The target was the plasmid mobilization relaxosome protein MobC from Lacticaseibacillus paracasei.

Target sequence: MIDDNAIIPRIRRVGNLLNQITHTVNLTGTVSRKQVGAVKELVGELSKVLKKHFLERVLALCKTNKSDE

Starting minibinder: MSKKERKEKLEELLEELEEVVEKIIKAKKEGKGGSKEGLELRGKAFKVMEEIHELSKKIELDPDIFIRLIRILQSIVYDFSNQ

In silico complex, binder last:
């Protein structure tokens, strides 16, 4: 897996899993404990990816500003 | 914290996240998605998500909260995937 630490592929993977869970819930009309657990894990994964994205953007802005000043 | 209090707190966090995501979407429509304001809104979004994650470890999600959570997560994924 070449891009496991890349931000965009990780976000898209979370989205794909969310879509699969939503589709299954819509077809069955039920929510299982495994699906609830999976969504809780995806909240954590998405939060970590978004934190990394935010910090990388802040650092990029600091480098640009530091260069000019 | 009781089950009712945990559910009410989670609903408050979900409302907060929904409001932040709406502001992010609006900023992108106005061409300000890459601005300092847009970045600060995304920072708030991940902080609220951290609170939701921690609280979710302590409660069982009702089906209605579960669906609401999925929908907001999908909106966030769409927004950050299409930067």
């Amino acid at each position: 897996m070449i891009d496991d630490n890349a931000i965009i592929p990780r976000i898209r993977r979370v989205g794909n899993l969310l879509n699969q869970i939503t589709h299954t819930v819509n077809l069955t009309g039920t929510v299982s404990r495994k699906q609830v657990g999976a969504v809780k894990e995806l909240v954590g994964e998405l939060s970590k990816v978004l934190k990394k994205h935010f910090l990388e953007r802040v650092l990029a802005l600091c480098k640009t500003n530091k260069s000019d000043e | 914290m009781s089950k009712k209090e945990r559910k009410e707190k989670l609903e408050e966090l979900l409302e907060e996240l929904e409001e932040v995501v709406e502001k992010i979407i609006k900023a992108k429509k106005e061409g300000k998605g890459g601005s300092k304001e847009g970045l600060e809104l995304r920072g708030k979004a991940f902080k609220v998500m951290e609170e939701i994650h921690e609280l979710s470890k302590k409660i069982e999600l009702d089906p209605d909260i579960f669906i609401r959570l999925i929908r907001i997560l999908q909106s966030i994924v769409y927004d950050f995937s299409n930067q």

All structures, and all verdicts on whether a replacement strengthened, weakened or preserved binding, came from computation rather than measurement.

## Candidate 1

G33T altered a binder loop glycine that had no persistent contact with the target. Adding it was predicted to make binding no different. Thr33 found no steady partner either, which probably explained the indifference, and the starting design remained the parent sequence.

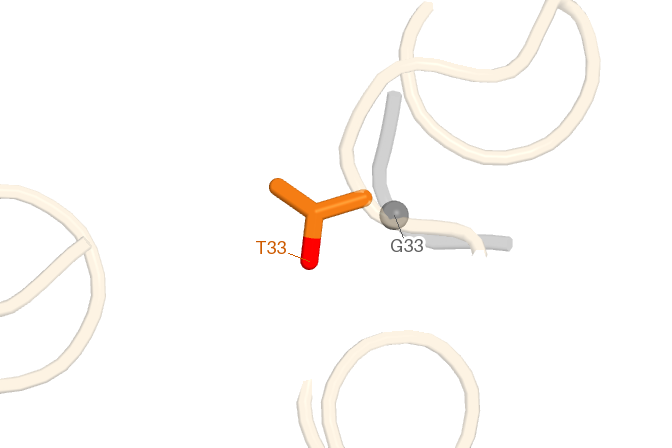
G33T, with the old residue gray and the new one orange; target residues, blue in close-ups, were too distant to draw. These views use one predicted model apiece and draw its polar contacts as dashes; only those that persist from model to model count as bonds in the text.

## Candidate 2

F46L/L69A shortened two hydrophobic binder residues: Phe46 in helix 2, which lay against the target's Leu50, Lys51 and Phe54, and Leu69 in helix 3, which met its Val39 and Val43. The pair severely hurt predicted binding. No reliable complex emerged; lost nonpolar surface was a plausible cause, though neither replacement could be blamed individually.

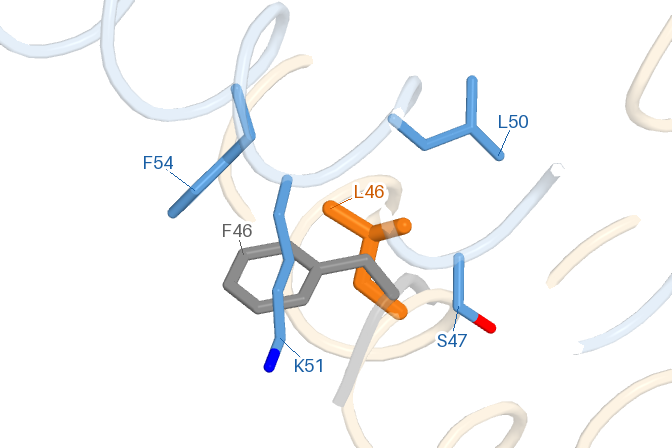
F46L beside target Ser47, Leu50, Lys51 and Phe54.

## Candidate 3

L69F enlarged the binder leucine resting on target Val39 and Val43. Engineered into the parent sequence, it greatly loosened modelled binding. The binder could not be placed with confidence, suggesting that the space beside these valines suited leucine but not a rigid aromatic ring.

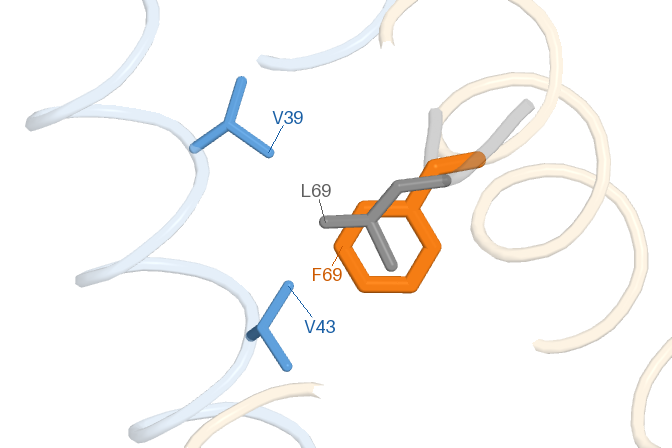
L69F beside target Val39 and Val43.

## Candidate 4

I70L moved the branch point of a helix 3 side chain that touched target Val39. The change was expected to leave binding about the same and was not kept. Leu70 leaned instead on target Ile21 and Thr22, apparently trading one small contact patch for another of similar worth.

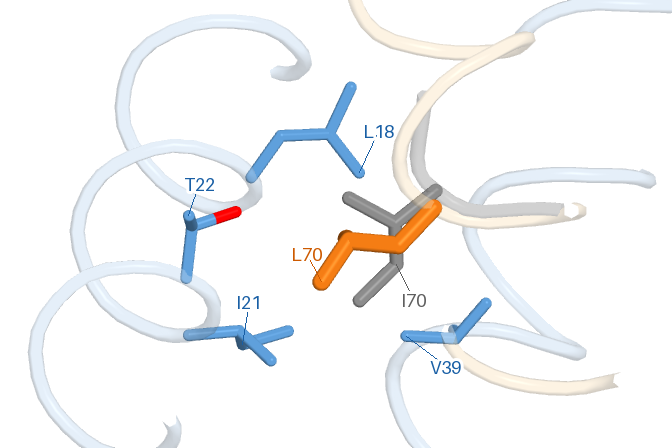
I70L among target Leu18, Ile21, Thr22 and Val39.

## Candidate 5

L39D/F46K/L69F combined the ring at position 69 with two charges in helix 2, where Leu39 had covered target Phe54, Arg57 and Val58, and Phe46 the adjoining patch around target Leu50. The combination badly hurt computed binding, leaving no trustworthy arrangement to inspect. Charges probably suited this largely nonpolar surface poorly, but L69F alone had already caused a large loss.

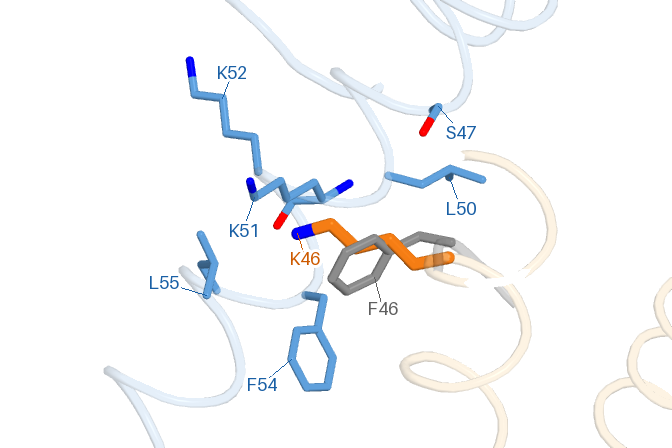
F46K, laid onto the earlier design's pose, near target Leu50, Lys51 and Phe54.

## Candidate 6

L69E put an acid in place of the leucine contacting target Val39 and Val43. In the parent sequence, it sharply loosened predicted binding. The binder's placement became uncertain, plausibly because valines cannot compensate a carboxylate for the water it sheds on burial.

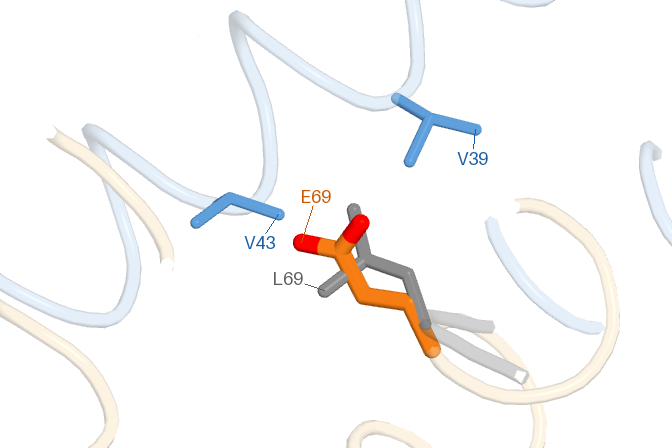
L69E beside target Val39 and Val43.

## Candidate 7

F46W/F66K/N82W enlarged the binder's Phe46, next to target Leu50 and Phe54, and its unengaged loop residue Asn82. It also replaced Phe66 in helix 3, which nestled among target Val31, Gln35, Val36 and Val39. Together these were predicted to make binding far weaker. No dependable complex was obtained; lysine in a valine-rich site was one likely liability, although its effect was not isolated.

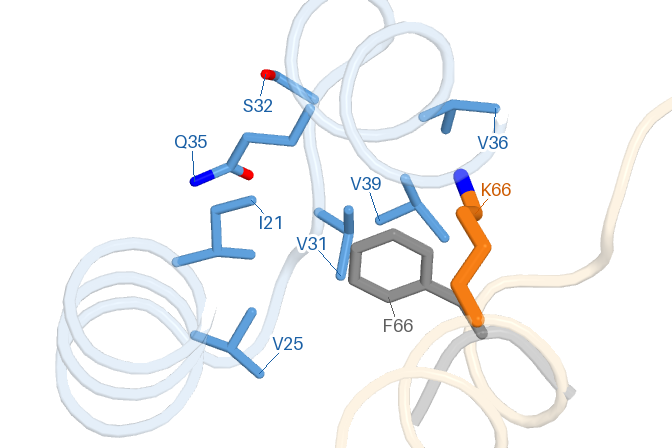
F66K among target Val31, Gln35, Val36 and Val39.

## Candidate 8

L61I/S81L changed a loop leucine lying on target Val36 and Lys40, and a helix 3 serine that only grazed target Ile8, Ile11 and Arg12. The pair helped predicted binding and entered the parent sequence.

Ile61 kept the same partners, while Leu81 settled against target Ile8 and Ile11, and the binder's Phe80 gained target Ile7. Extending nonpolar cover over these isoleucines seemed the likelier explanation, but neither replacement was tested alone.

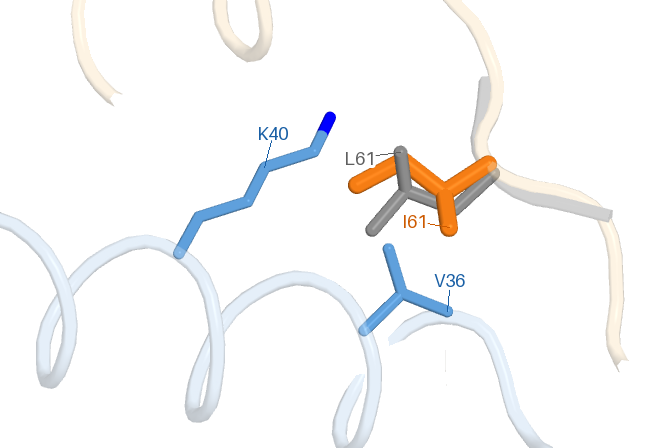
L61I beside target Val36 and Lys40.

## Candidate 9

Q74I/V77T altered helix 3, where Gln74 touched target Leu18 and hydrogen-bonded to Asn19, and Val77 fitted against target Ile11, Val14, Gly15 and Leu46. Built into the parent sequence, the pair greatly loosened modelled binding.

Both new residues kept those neighbours, but the Ile74 side chain could form no hydrogen bond, and Thr77 brought a hydroxyl into nonpolar surroundings. Either mismatch could have contributed.

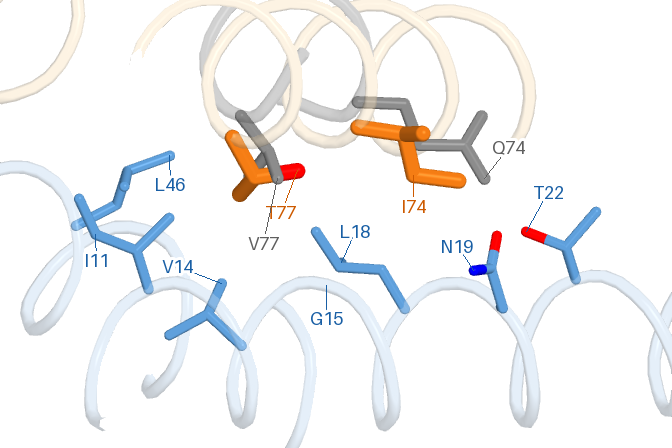
Q74I/V77T with target Ile11, Val14, Gly15, Leu18, Asn19 and Leu46.

## Candidate 10

R42Q neutralized a helix 2 arginine that lacked a stable target partner. Adding it was predicted to make binding tighter, and it was carried forward.

Gln42 merely brushed target His53, Phe54 and Arg57, while the binder's Glu50 regained a salt bridge to target Lys51 seen in the starting design. Removing a positive charge near target Arg57 may have relieved repulsion, which can act without direct contact.

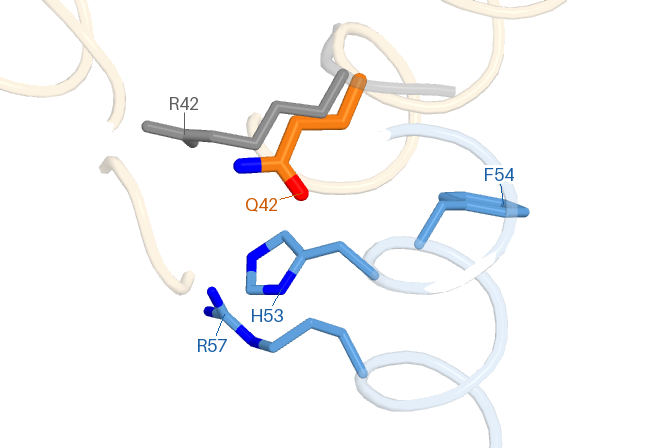
R42Q near target His53, Phe54 and Arg57.

## Candidate 11

L14I/G34D/I70L changed the noncontacting Leu14 in helix 1, a loop glycine skimming target Arg57, and the isoleucine on target Val39. The set neither helped nor hurt computed binding appreciably and was not adopted.

Asp34 formed a salt bridge with target Arg57, Leu70 reached target Leu18, Ile21 and Thr22, and the binder's Ile52 met target Val43. These added contacts did not explain the unchanged result.

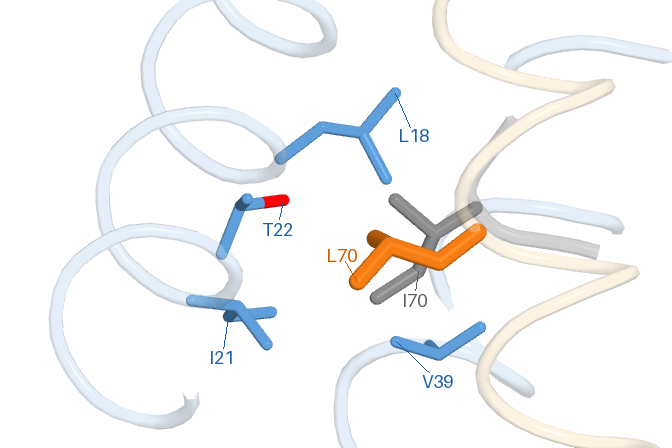
I70L with target Leu18, Ile21, Thr22 and Val39.

## Candidate 12

L39N/E50L/Q74M replaced the leucine against target Arg57, the helix 2 glutamate paired with target Lys51, and the glutamine hydrogen-bonded to target Asn19 and Thr22. Introduced together, they loosened predicted binding severely.

Asn39 hydrogen-bonded to target Arg57, but the binder's Leu50 scarcely reached target Ser47, and Met74 retained only target Leu18. The lost polar pairings may have outweighed the gains, although contacts also shifted elsewhere.

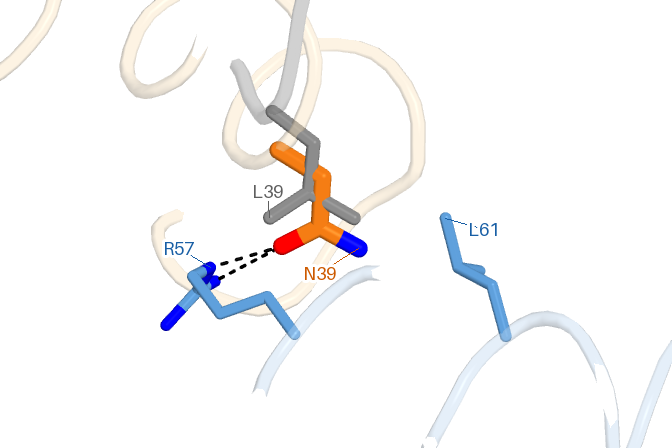
L39N near target Arg57 and Leu61.

## Candidate 13

L39A/H53L/L69N changed Leu39 and His53 in helix 2, which touched target Arg57 and Gly44 respectively, and the leucine on target Val39 and Val43. The trio was expected to make binding far weaker. No binding geometry could be trusted. A polar amide facing valines fitted the earlier losses at position 69, but the other replacements may have shared responsibility.

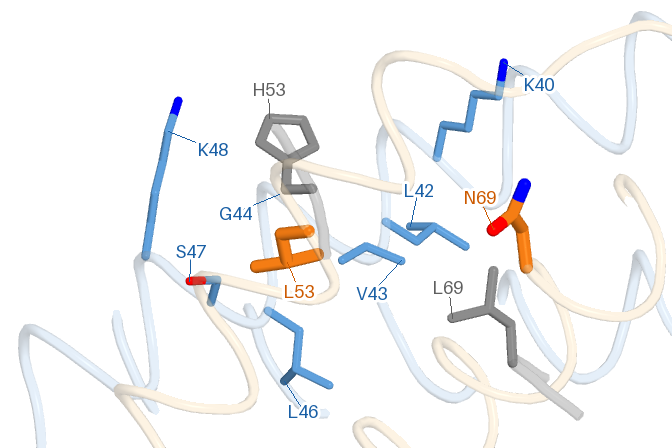
H53L/L69N, laid onto the earlier design's pose, near target Lys40, Val43, Gly44 and Ser47.

## Candidate 14

F66I/L73F removed the ring lying among target Val31, Gln35, Val36 and Val39, and added one in helix 3 where Leu73 met target Leu18 and Val43. The exchange badly hurt modelled binding.

Ile66 lost target Gln35, and Phe73 swapped target Leu18 for Leu46. The binder's Ile61 and Leu69 also parted from target Val36 and Val39 respectively, suggesting that redistributing bulk disturbed the neighbouring fit.

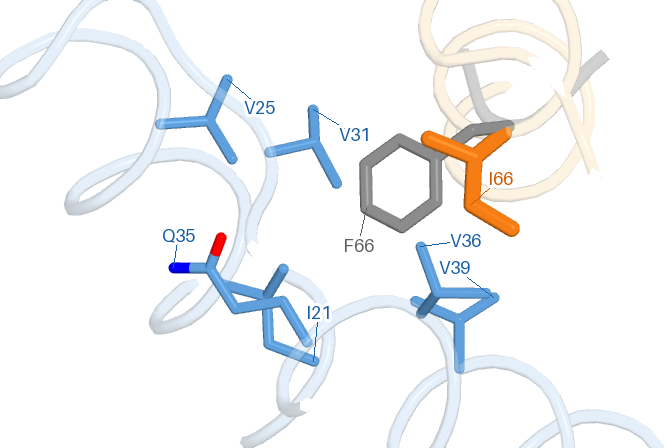
F66I among target Val31, Gln35, Val36 and Val39.

## Candidate 15

M1P/M49L/P63K altered Met49 in helix 2, which rested on target Val43, Leu46 and Ser47, and two binder residues without lasting contacts, the terminal Met1 and Pro63 in helix 3. Engineered into the parent sequence, the set tightened predicted binding and was retained.

Pro1 remained unengaged and Leu49 kept the same partners, whereas Lys63 hydrogen-bonded to the backbone of target Gly29 and lay against Val31. This new hold on a target loop may have helped, though it was not isolated. Among other shifts, the binder's Gly33 gained a backbone hydrogen bond to target Arg57, and its Glu50 lost the salt bridge.

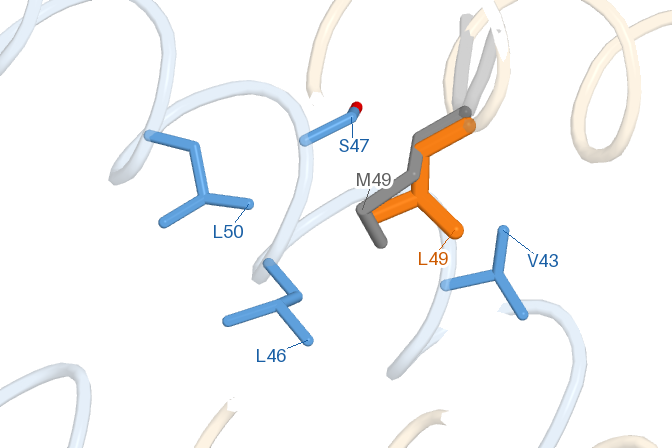
M49L beside target Val43, Leu46, Ser47 and Leu50.

## Candidate 16

F46H/F66Y/I70V made two binder rings more polar, one against target Leu50, Lys51 and Phe54, the other in the valine-rich site that now included target Ile21 and Val25. It also shortened the isoleucine on target Val39. These changes were predicted to make binding much weaker.

His46 and Val70 kept their partners, but Tyr66 lost target Ile21 and Gln35, and the hydrogen bonds to target Gly29 and Asn19 disappeared. Polar ring atoms may have been poorly accommodated on these hydrophobic patches.

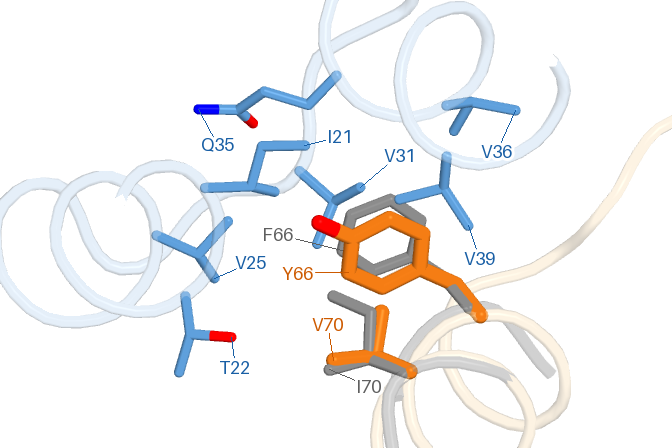
F66Y/I70V with target Ile21, Val25, Val31, Gln35, Val36 and Val39.

## Candidate 17

V77L lengthened the binder valine seated against target Ile11, Val14, Gly15 and Leu46. This single replacement greatly hurt computed binding.

Leu77 retained only target Ile11 and Val14, and other losses included the hydrogen bond from the binder's Gln74 to target Asn19. Target Gly15 probably allowed a close approach that valine preserved and the longer leucine obstructed.

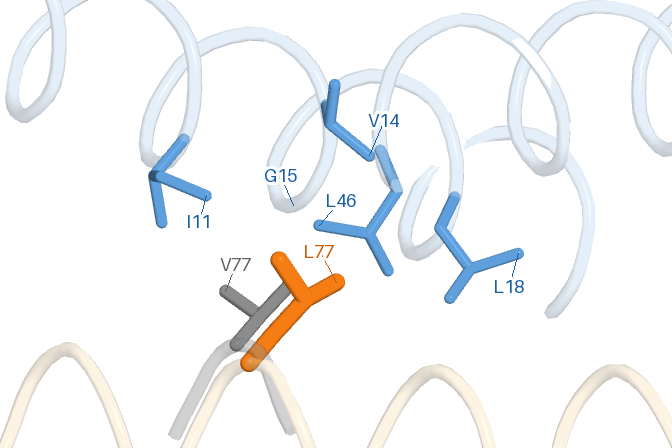
V77L among target Ile11, Val14, Gly15, Leu18 and Leu46.

## Recognition of MobC

Candidate 15 was the best design, carrying M1P/R42Q/M49L/L61I/P63K/S81L. Its interface was modelled with confidence, and its predicted binding far surpassed that of the starting design.

Final sequence: PSKKERKEKLEELLEELEEVVEKIIKAKKEGKGGSKEGLELQGKAFKVLEEIHELSKKIEIDKDIFIRLIRILQSIVYDFLNQ

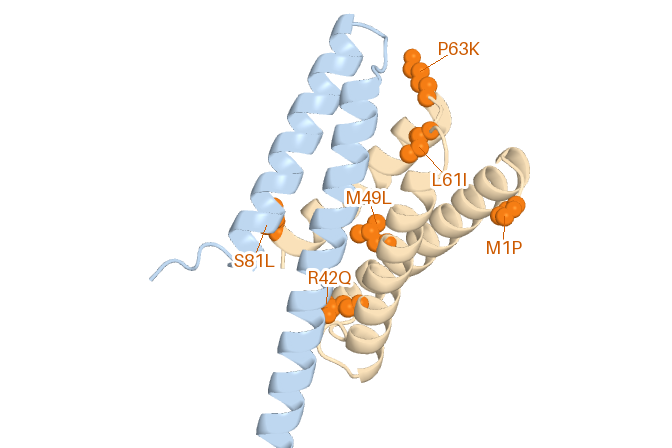
The final complex, with the target pale blue, the binder pale orange and side chains differing from the start as orange spheres.

The predictions favored two binder helices presenting closely fitted hydrophobic side chains. In helix 3, Phe66 and Leu69 covered the target's valines, Leu73 and Ile76 continued the strip, compact Val77 sat over target Gly15, and Phe80 and Leu81 covered the target's N-terminal isoleucines. Position 70 accepted isoleucine or leucine. Helix 2 supplied Leu39, Phe46 and Leu49 along the target stretch from Val43 to Val58.

The favored polar residues had specific partners: the binder's Gln74 with target Asn19 and Thr22, its Lys63 with the backbone of target Gly29, and its neutral Gln42 with target Arg57. The clearest things to avoid were a ring or an acid at binder position 69, extra length at 77 and arginine at 42. Combined replacements also argued, less directly, against altering Phe46 or Phe66 or removing the amide of Gln74.